# Editing a helical minibinder against a BetI-type repressor domain

The target is a BetI-type transcriptional repressor C-terminal domain-containing protein from a candidate bacterial phylum. The site is a largely helical surface with nonpolar side chains and a few charged ones, faced by two helices of an 87-residue minibinder. Nothing here is measured: every structure and every outcome is computed.

Target sequence: MPIVRELARVAKGSDPPAVKLEGALEILFGAYGESDPEFSGLLLTGWTRAREDKQYRLTMAWLREQSRLSLQEIVAEGVTGGAFRSNLDAGAFAAIILGAAEGCLLQAPSHGGPVPPASIVTALLRLAAAPAALGGA

Starting binder: MSKKELAEFLIFQALFDVMVLFDEVELTDEEEEEIYDLADEVADKLRAYLKADDPEDREYYFRQYAKAKDRFEKALRRLRRKHERRR

A model of the two together, with the target as the first chain:
Amino acid sequence: MPIVRELARVAKGSDPPAVKLEGALEILFGAYGESDPEFSGLLLTGWTRAREDKQYRLTMAWLREQSRLSLQEIVAEGVTGGAFRSNLDAGAFAAIILGAAEGCLLQAPSHGGPVPPASIVTALLRLAAAPAALGGA
Amino acid sequence: MSKKELAEFLIFQALFDVMVLFDEVELTDEEEEEIYDLADEVADKLRAYLKADDPEDREYYFRQYAKAKDRFEKALRRLRRKHERRR
């Protein structure tokens, strides 16, 4: 439950949306990576069991949706405030973020993917950023 | 079923019970936090039980899990009944 609660706290906080998104991504990709192997193992068990067990399936769907809604809230705030691209679909982008984290989870037990999770976080932040923010270096 | 598999199963049972409660009734933020805290305690005691190598420590943490589970189940019933009565 900690990841769902942590993401919700970030979304409800007072930080600027770009800061919220960075913090949320660090929480999500940390938890889905190898930094908490007990948690990532629990998620793998849940996802595997969901194929055959309705109770696991409903529980996993609920956990994913709570996480997705928190991410959507952050992205929508940033779209409204101009930190993120005006045509960014907050709901779909939140689903993309969660899918990317789940991809990292699937690869972590072997030797991870060829792309470090931190590089994925950076790429996601750049995908969300309004054009003015991308040009500022 | 290994000890690890059993503990994971019991953690998912607790999470399922939380999901069902949230679907059945509308809780206040404070009530949601209460249930999350109690579910996390169940999970924490199960993890401590898994890590215990000594038979006395395993028995201690199993009793702590049983207490945490009892408090969690009582809170589920209380919150369900509270919100049913308000219709």

Edits always refer to the binder, and the starting sequence is the first running best.

## 1. p.Met19Ala

The p.Met19Ala variant is predicted to keep its affinity. On the binder's first helix, Met19 rests against target Leu58 and Trp62, while alanine reaches only Trp62. Nearby contacts are both gained and lost, and the long side chain appears dispensable. The running best is unchanged.

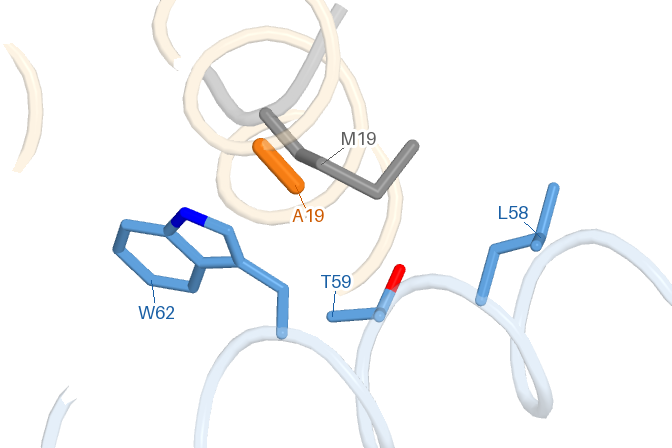
The p.Met19Ala edit beside target Leu58, Thr59 and Trp62, with the old side chain gray, the new one orange and target residues blue. Each close-up shows one of several predicted models, with close polar atoms joined by dashes; the text counts only contacts that most of the models share.

## 2. p.Phe16Tyr and p.Glu32Lys

Against this target, the pair is computed to be favorable. Tyr16 lies against target Gln55 as phenylalanine did, and position 32, on the second helix, makes no lasting contact before or after. A hydroxyl may suit the polar glutamine, but the contacts do not explain the gain. Both edits carry forward.

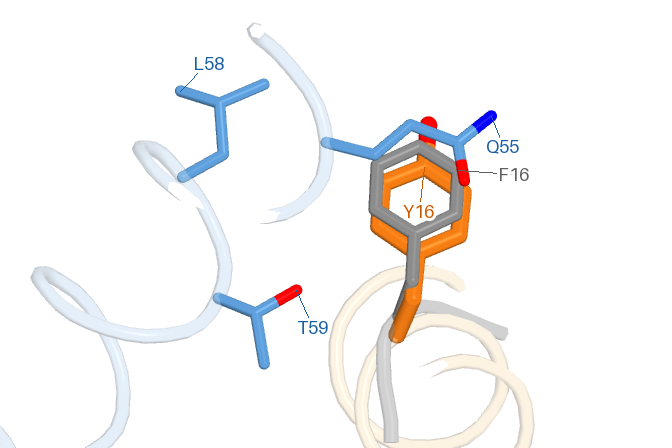
The p.Phe16Tyr edit with target Gln55, Leu58 and Thr59.

## 3. p.Asp40Pro

The short version for p.Asp40Pro: likely worse binding. Asp40, on the second helix, touches target Pro2 and forms a salt bridge with target Arg5. Proline keeps neither contact and may also distort the helix. The edit is dropped.

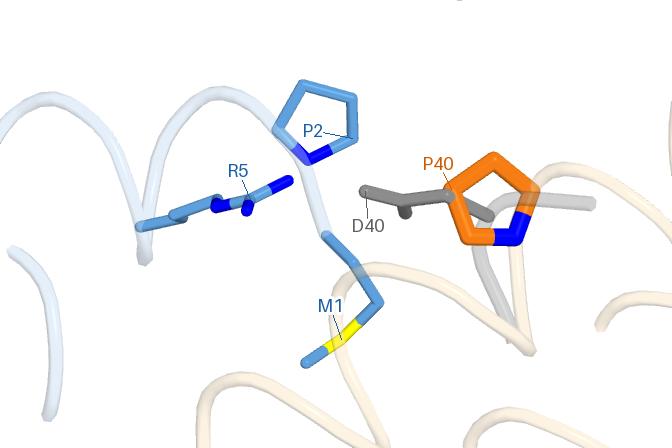
The p.Asp40Pro edit with target Met1, Pro2 and Arg5.

## 4. p.Glu8Pro, p.Leu15Val and p.Tyr16Met

Against the running best, this design likely loses heavily on binding. No reliable bound arrangement emerges, so new contacts cannot be read. Previously, Glu8 touched target Leu42 and hydrogen-bonded to Thr45, Leu15 met target Met1, and Tyr16 met target Gln55. Proline inside the first helix is a plausible culprit, though it is not tested alone. None is kept.

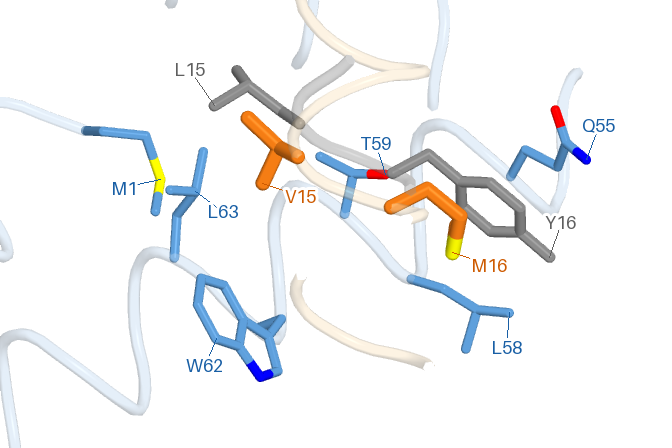
The p.Leu15Val and p.Tyr16Met edits with target Met1, Gln55, Leu58, Thr59, Trp62 and Leu63.

## 5. p.Asp40Asn

Honestly, the p.Asp40Asn mutant looks like a step backward in the prediction. Asparagine is about the size of aspartate but uncharged, and it only grazes target Met1, Pro2 and Arg5. Together with design 3, this suggests that the salt bridge to Arg5 is what matters. Asp40 stays.

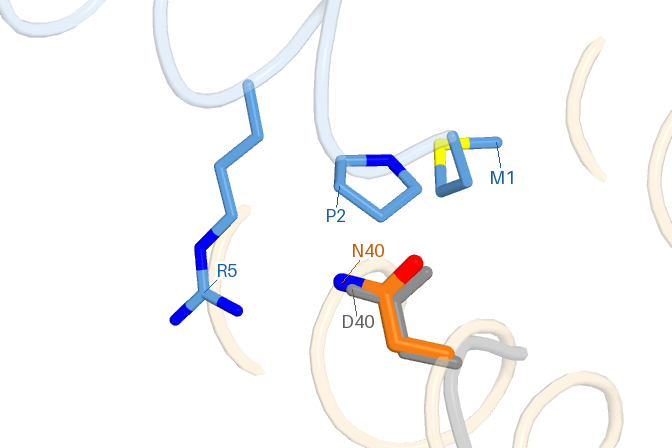
The p.Asp40Asn edit with target Met1, Pro2 and Arg5.

## 6. p.Glu5Asn, p.Glu33Ile and p.Lys51Arg

The modelled effect of this trio is unfavorable for binding. Glu33 bridges target Arg5 and Arg9, whereas isoleucine merely brushes them and Ala8. Arg51 gains a salt bridge to target Glu38, and position 5 stays marginal beside target Arg49. The lost charge pairs probably outweigh the new one. The set is discarded.

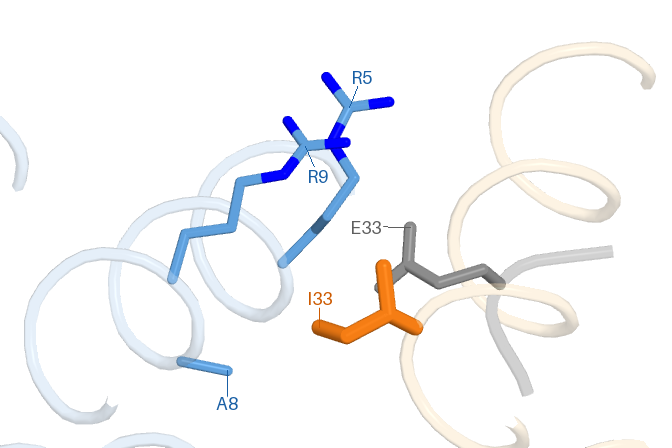
The p.Glu33Ile edit with target Arg5, Ala8 and Arg9.

## 7. p.Phe12Trp

The p.Phe12Trp variant is predicted to gain affinity. Phe12, on the first helix, sits among target Leu42, Gly46, Tyr56 and Met60. Tryptophan keeps these neighbors, adds Leu43, Thr59 and Leu63, and hydrogen-bonds to the Leu42 backbone. Its larger ring seems to fill this mostly nonpolar pocket better, while offering an NH donor that phenylalanine lacks. This becomes the running best.

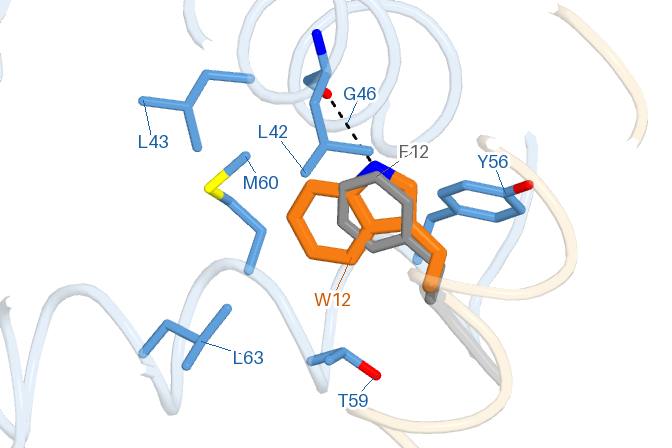
The p.Phe12Trp edit with target Leu42, Leu43, Gly46, Tyr56, Thr59, Met60 and Leu63.

## 8. p.Tyr16Met, p.Glu33Arg and p.Asp40Asn

For this target, the combination is computed to be strongly unfavorable. The model finds no dependable placement for the binder. The edits remove the ring lying against target Gln55 and Thr59, reverse the charge facing target Arg5 and Arg9, and neutralize another partner of Arg5. Repulsion could contribute, but the shares cannot be separated. All are dropped.

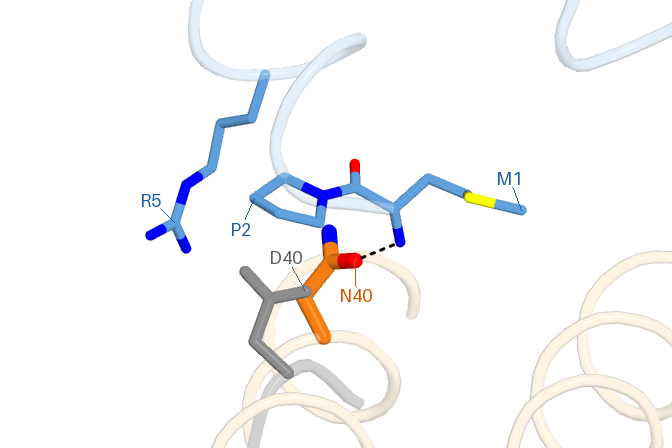
The p.Asp40Asn edit with target Met1, Pro2 and Arg5.

## 9. p.Glu8Asn, p.Ala43Ile and p.Lys51Arg

The short version for these edits: likely better binding. Asn8 preserves the contact with target Leu42 and the hydrogen bond to Thr45. Ile43 just reaches target Met1, which alanine did not. Arg51 adds a salt bridge to target Glu38, where lysine only made contact. That bridge may help, although it did not rescue design 6 and is never isolated. All three carry forward.

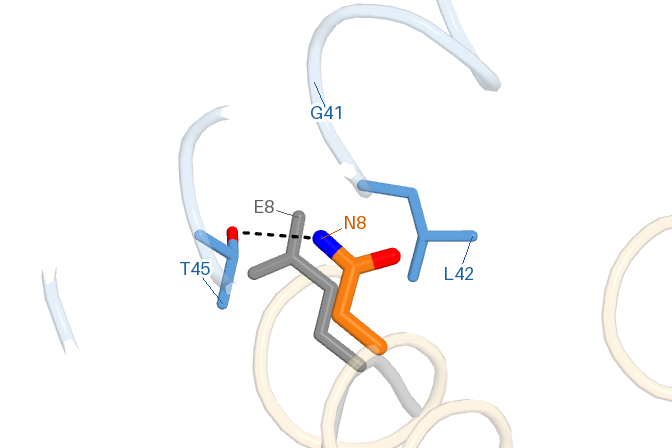
The p.Glu8Asn edit with target Gly41, Leu42 and Thr45.

## 10. p.Leu15Ile and p.Met19Glu

Against the running best, this pair likely loses on binding. Leu15 only skims target Thr59 and Leu63, while isoleucine settles against both, plus Met1, Pro2 and Trp62. Glu19 keeps target Trp62, gives up Leu58 and hydrogen-bonds to Thr59. Binder Gln13 loses its hydrogen bond to target Gln55. Placing a charge on a nonpolar patch may cost more than the added contacts return. Neither edit is kept.

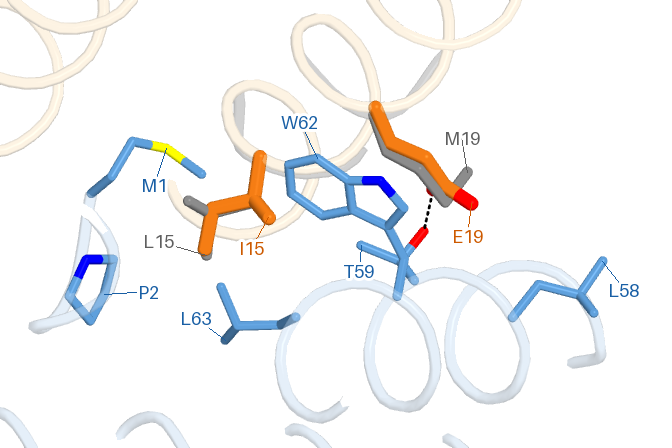
The p.Leu15Ile and p.Met19Glu edits with target Met1, Pro2, Leu58, Thr59, Trp62 and Leu63.

## 11. p.Trp12Phe, p.Gln13Tyr and p.Tyr36Lys

Honestly, this mutant looks like a large step backward in the model. It yields no trustworthy complex. The edits undo the tryptophan gain, replace the hydrogen-bond partner of target Gln55, and put a positive charge where Tyr36 leaned on target Arg5. Earlier designs tolerate Phe12, so that reversion alone seems insufficient to explain the drop. The running best stands.

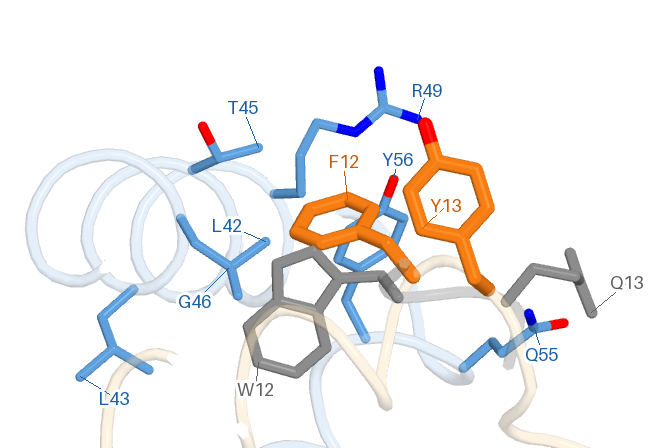
The p.Trp12Phe and p.Gln13Tyr edits, with the variant laid onto the earlier design's pose, beside target Leu42, Leu43, Thr45, Gly46, Arg49, Gln55 and Tyr56.

## 12. p.Leu15Ala, p.Tyr16Phe and p.Phe22Tyr

The predicted effect of this set is strongly unfavorable for binding. Position 15 still makes only glancing contacts, Phe16 still meets target Gln55, and Tyr22 meets target Trp62 as phenylalanine did. So little changes that the contacts cannot account for the loss. The edits are discarded.

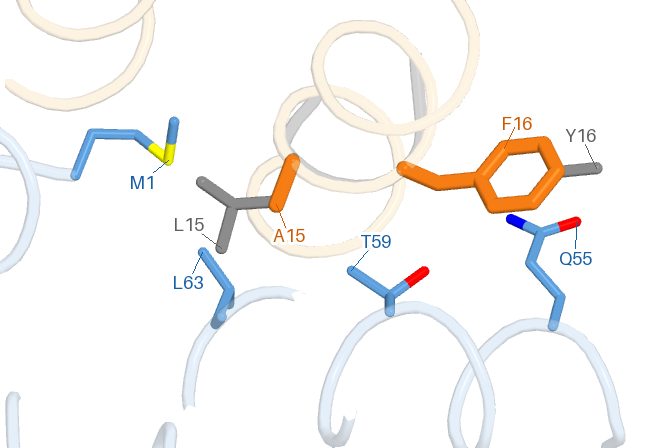
The p.Leu15Ala and p.Tyr16Phe edits with target Met1, Gln55, Thr59 and Leu63.

## 13. p.Asn8Thr

The p.Asn8Thr variant is expected to keep its affinity. Threonine rests against target Thr45 but loses the hydrogen bond and the Leu42 contact. That bond therefore seems not to be essential here. Asn8 stays.

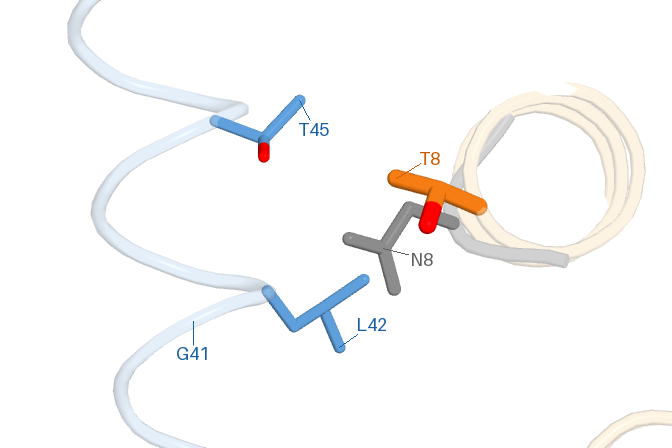
The p.Asn8Thr edit with target Gly41, Leu42 and Thr45.

## 14. p.Asn8Ala, p.Asp40Ser and p.Ile43Val

Against this target, the trio is modelled as unfavorable. Ala8 only grazes target Leu42 and Thr45, Ser40 cannot form the salt bridge to target Arg5, and Val43 falls short of target Met1. Given designs 3, 5 and 13, the lost charge is the likeliest cause. None carries forward.

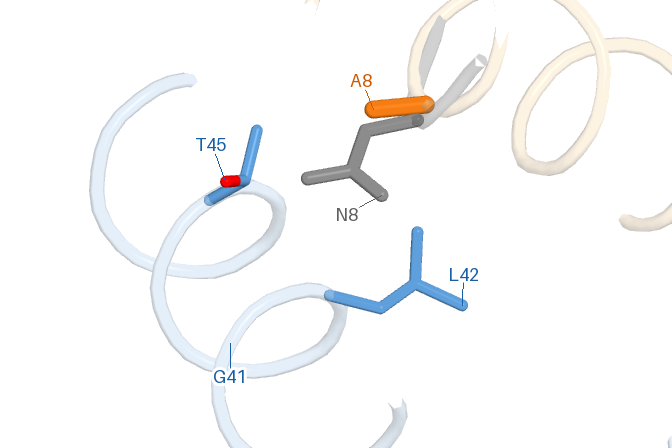
The p.Asn8Ala edit with target Gly41, Leu42 and Thr45.

## 15. p.Asn8Gln, p.Met19Ala and p.Arg87Gln

The short version for this set: likely better binding. Gln8 retains target Leu42 and the Thr45 hydrogen bond, Ala19 keeps target Trp62 but not Leu58, and the terminal position 87 makes no lasting contact either way. Binder Tyr16 now reaches target Leu58, and binder Leu50 reaches target Glu38. A small repacking may be responsible, but no single edit can be credited. This becomes the running best.

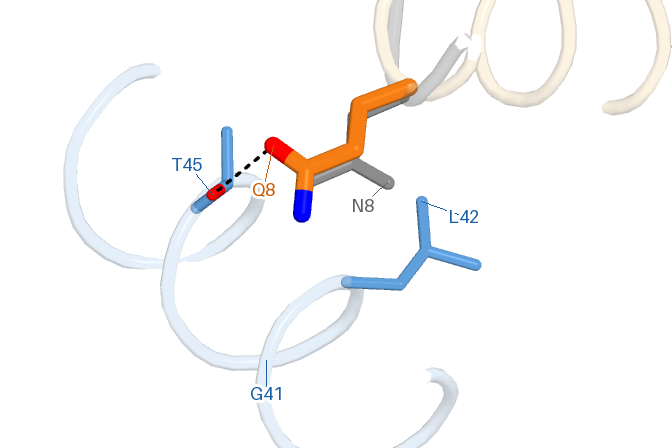
The p.Asn8Gln edit with target Gly41, Leu42 and Thr45.

## 16. p.Gln8Asn and p.Ala39Leu

Against the running best, this pair likely loses on binding. Asn8 keeps target Leu42 but loses the Thr45 hydrogen bond, and position 39 shifts from target Met1 to Pro2. Binder Val18 and Tyr36 also lose Met1, and binder Leu50 loses target Glu38. Since asparagine served in design 9, crowding of the target's N-terminus by leucine is a reasonable guess. Both edits are dropped.

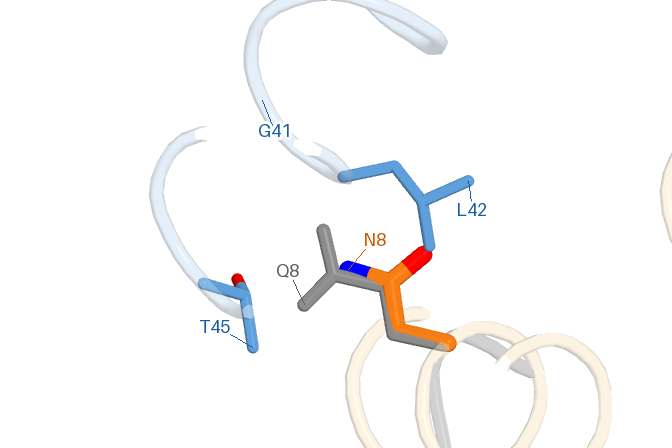
The p.Gln8Asn edit with target Gly41, Leu42 and Thr45.

## The final design

Design 15 is the overall best, predicted to bind far better than the start and with a confidently modelled interface. It carries p.Glu8Gln, p.Phe12Trp, p.Phe16Tyr, p.Met19Ala, p.Glu32Lys, p.Ala43Ile, p.Lys51Arg and p.Arg87Gln.

Final binder: MSKKELAQFLIWQALYDVAVLFDEVELTDEEKEEIYDLADEVIDKLRAYLRADDPEDREYYFRQYAKAKDRFEKALRRLRRKHERRQ

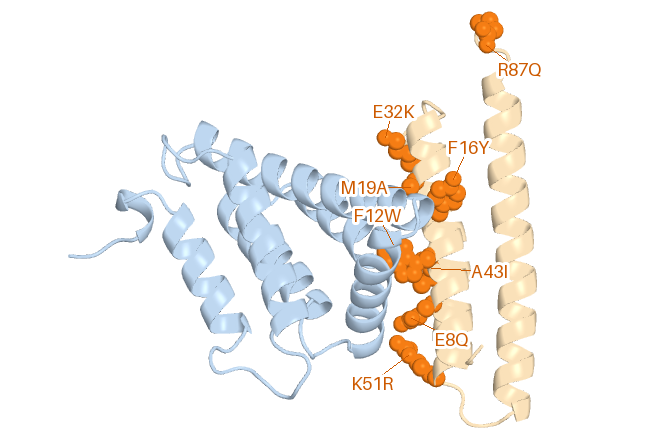
The whole final complex, with the target pale blue, the binder pale orange and side chains that differ from the start as orange spheres.

## What this target wants

On the binder's first helix, the predictions favor tryptophan at position 12, filling the pocket around target Leu42, Tyr56 and Met60. This is the only gain traced to a single edit. The best design also places Tyr16 against target Gln55 and Leu58, and nonpolar Val18, Ala19 and Phe22 against target Trp62. Position 8, beside target Thr45, accepts several polar side chains.

On the second helix, the predictions favor complementary charge. Acidic residues at 33, 37 and 40 meet target Arg5, with Glu33 also reaching Arg9, and the evidence is clearest for Asp40. Arginines at 47 and 51 pair with target Glu38.

The predictions argue against removing those acids or putting proline in either helix. More tentatively, because these edits come with others, they disfavor a charge at 19, bulk at 39, and replacing Leu15 or Tyr16.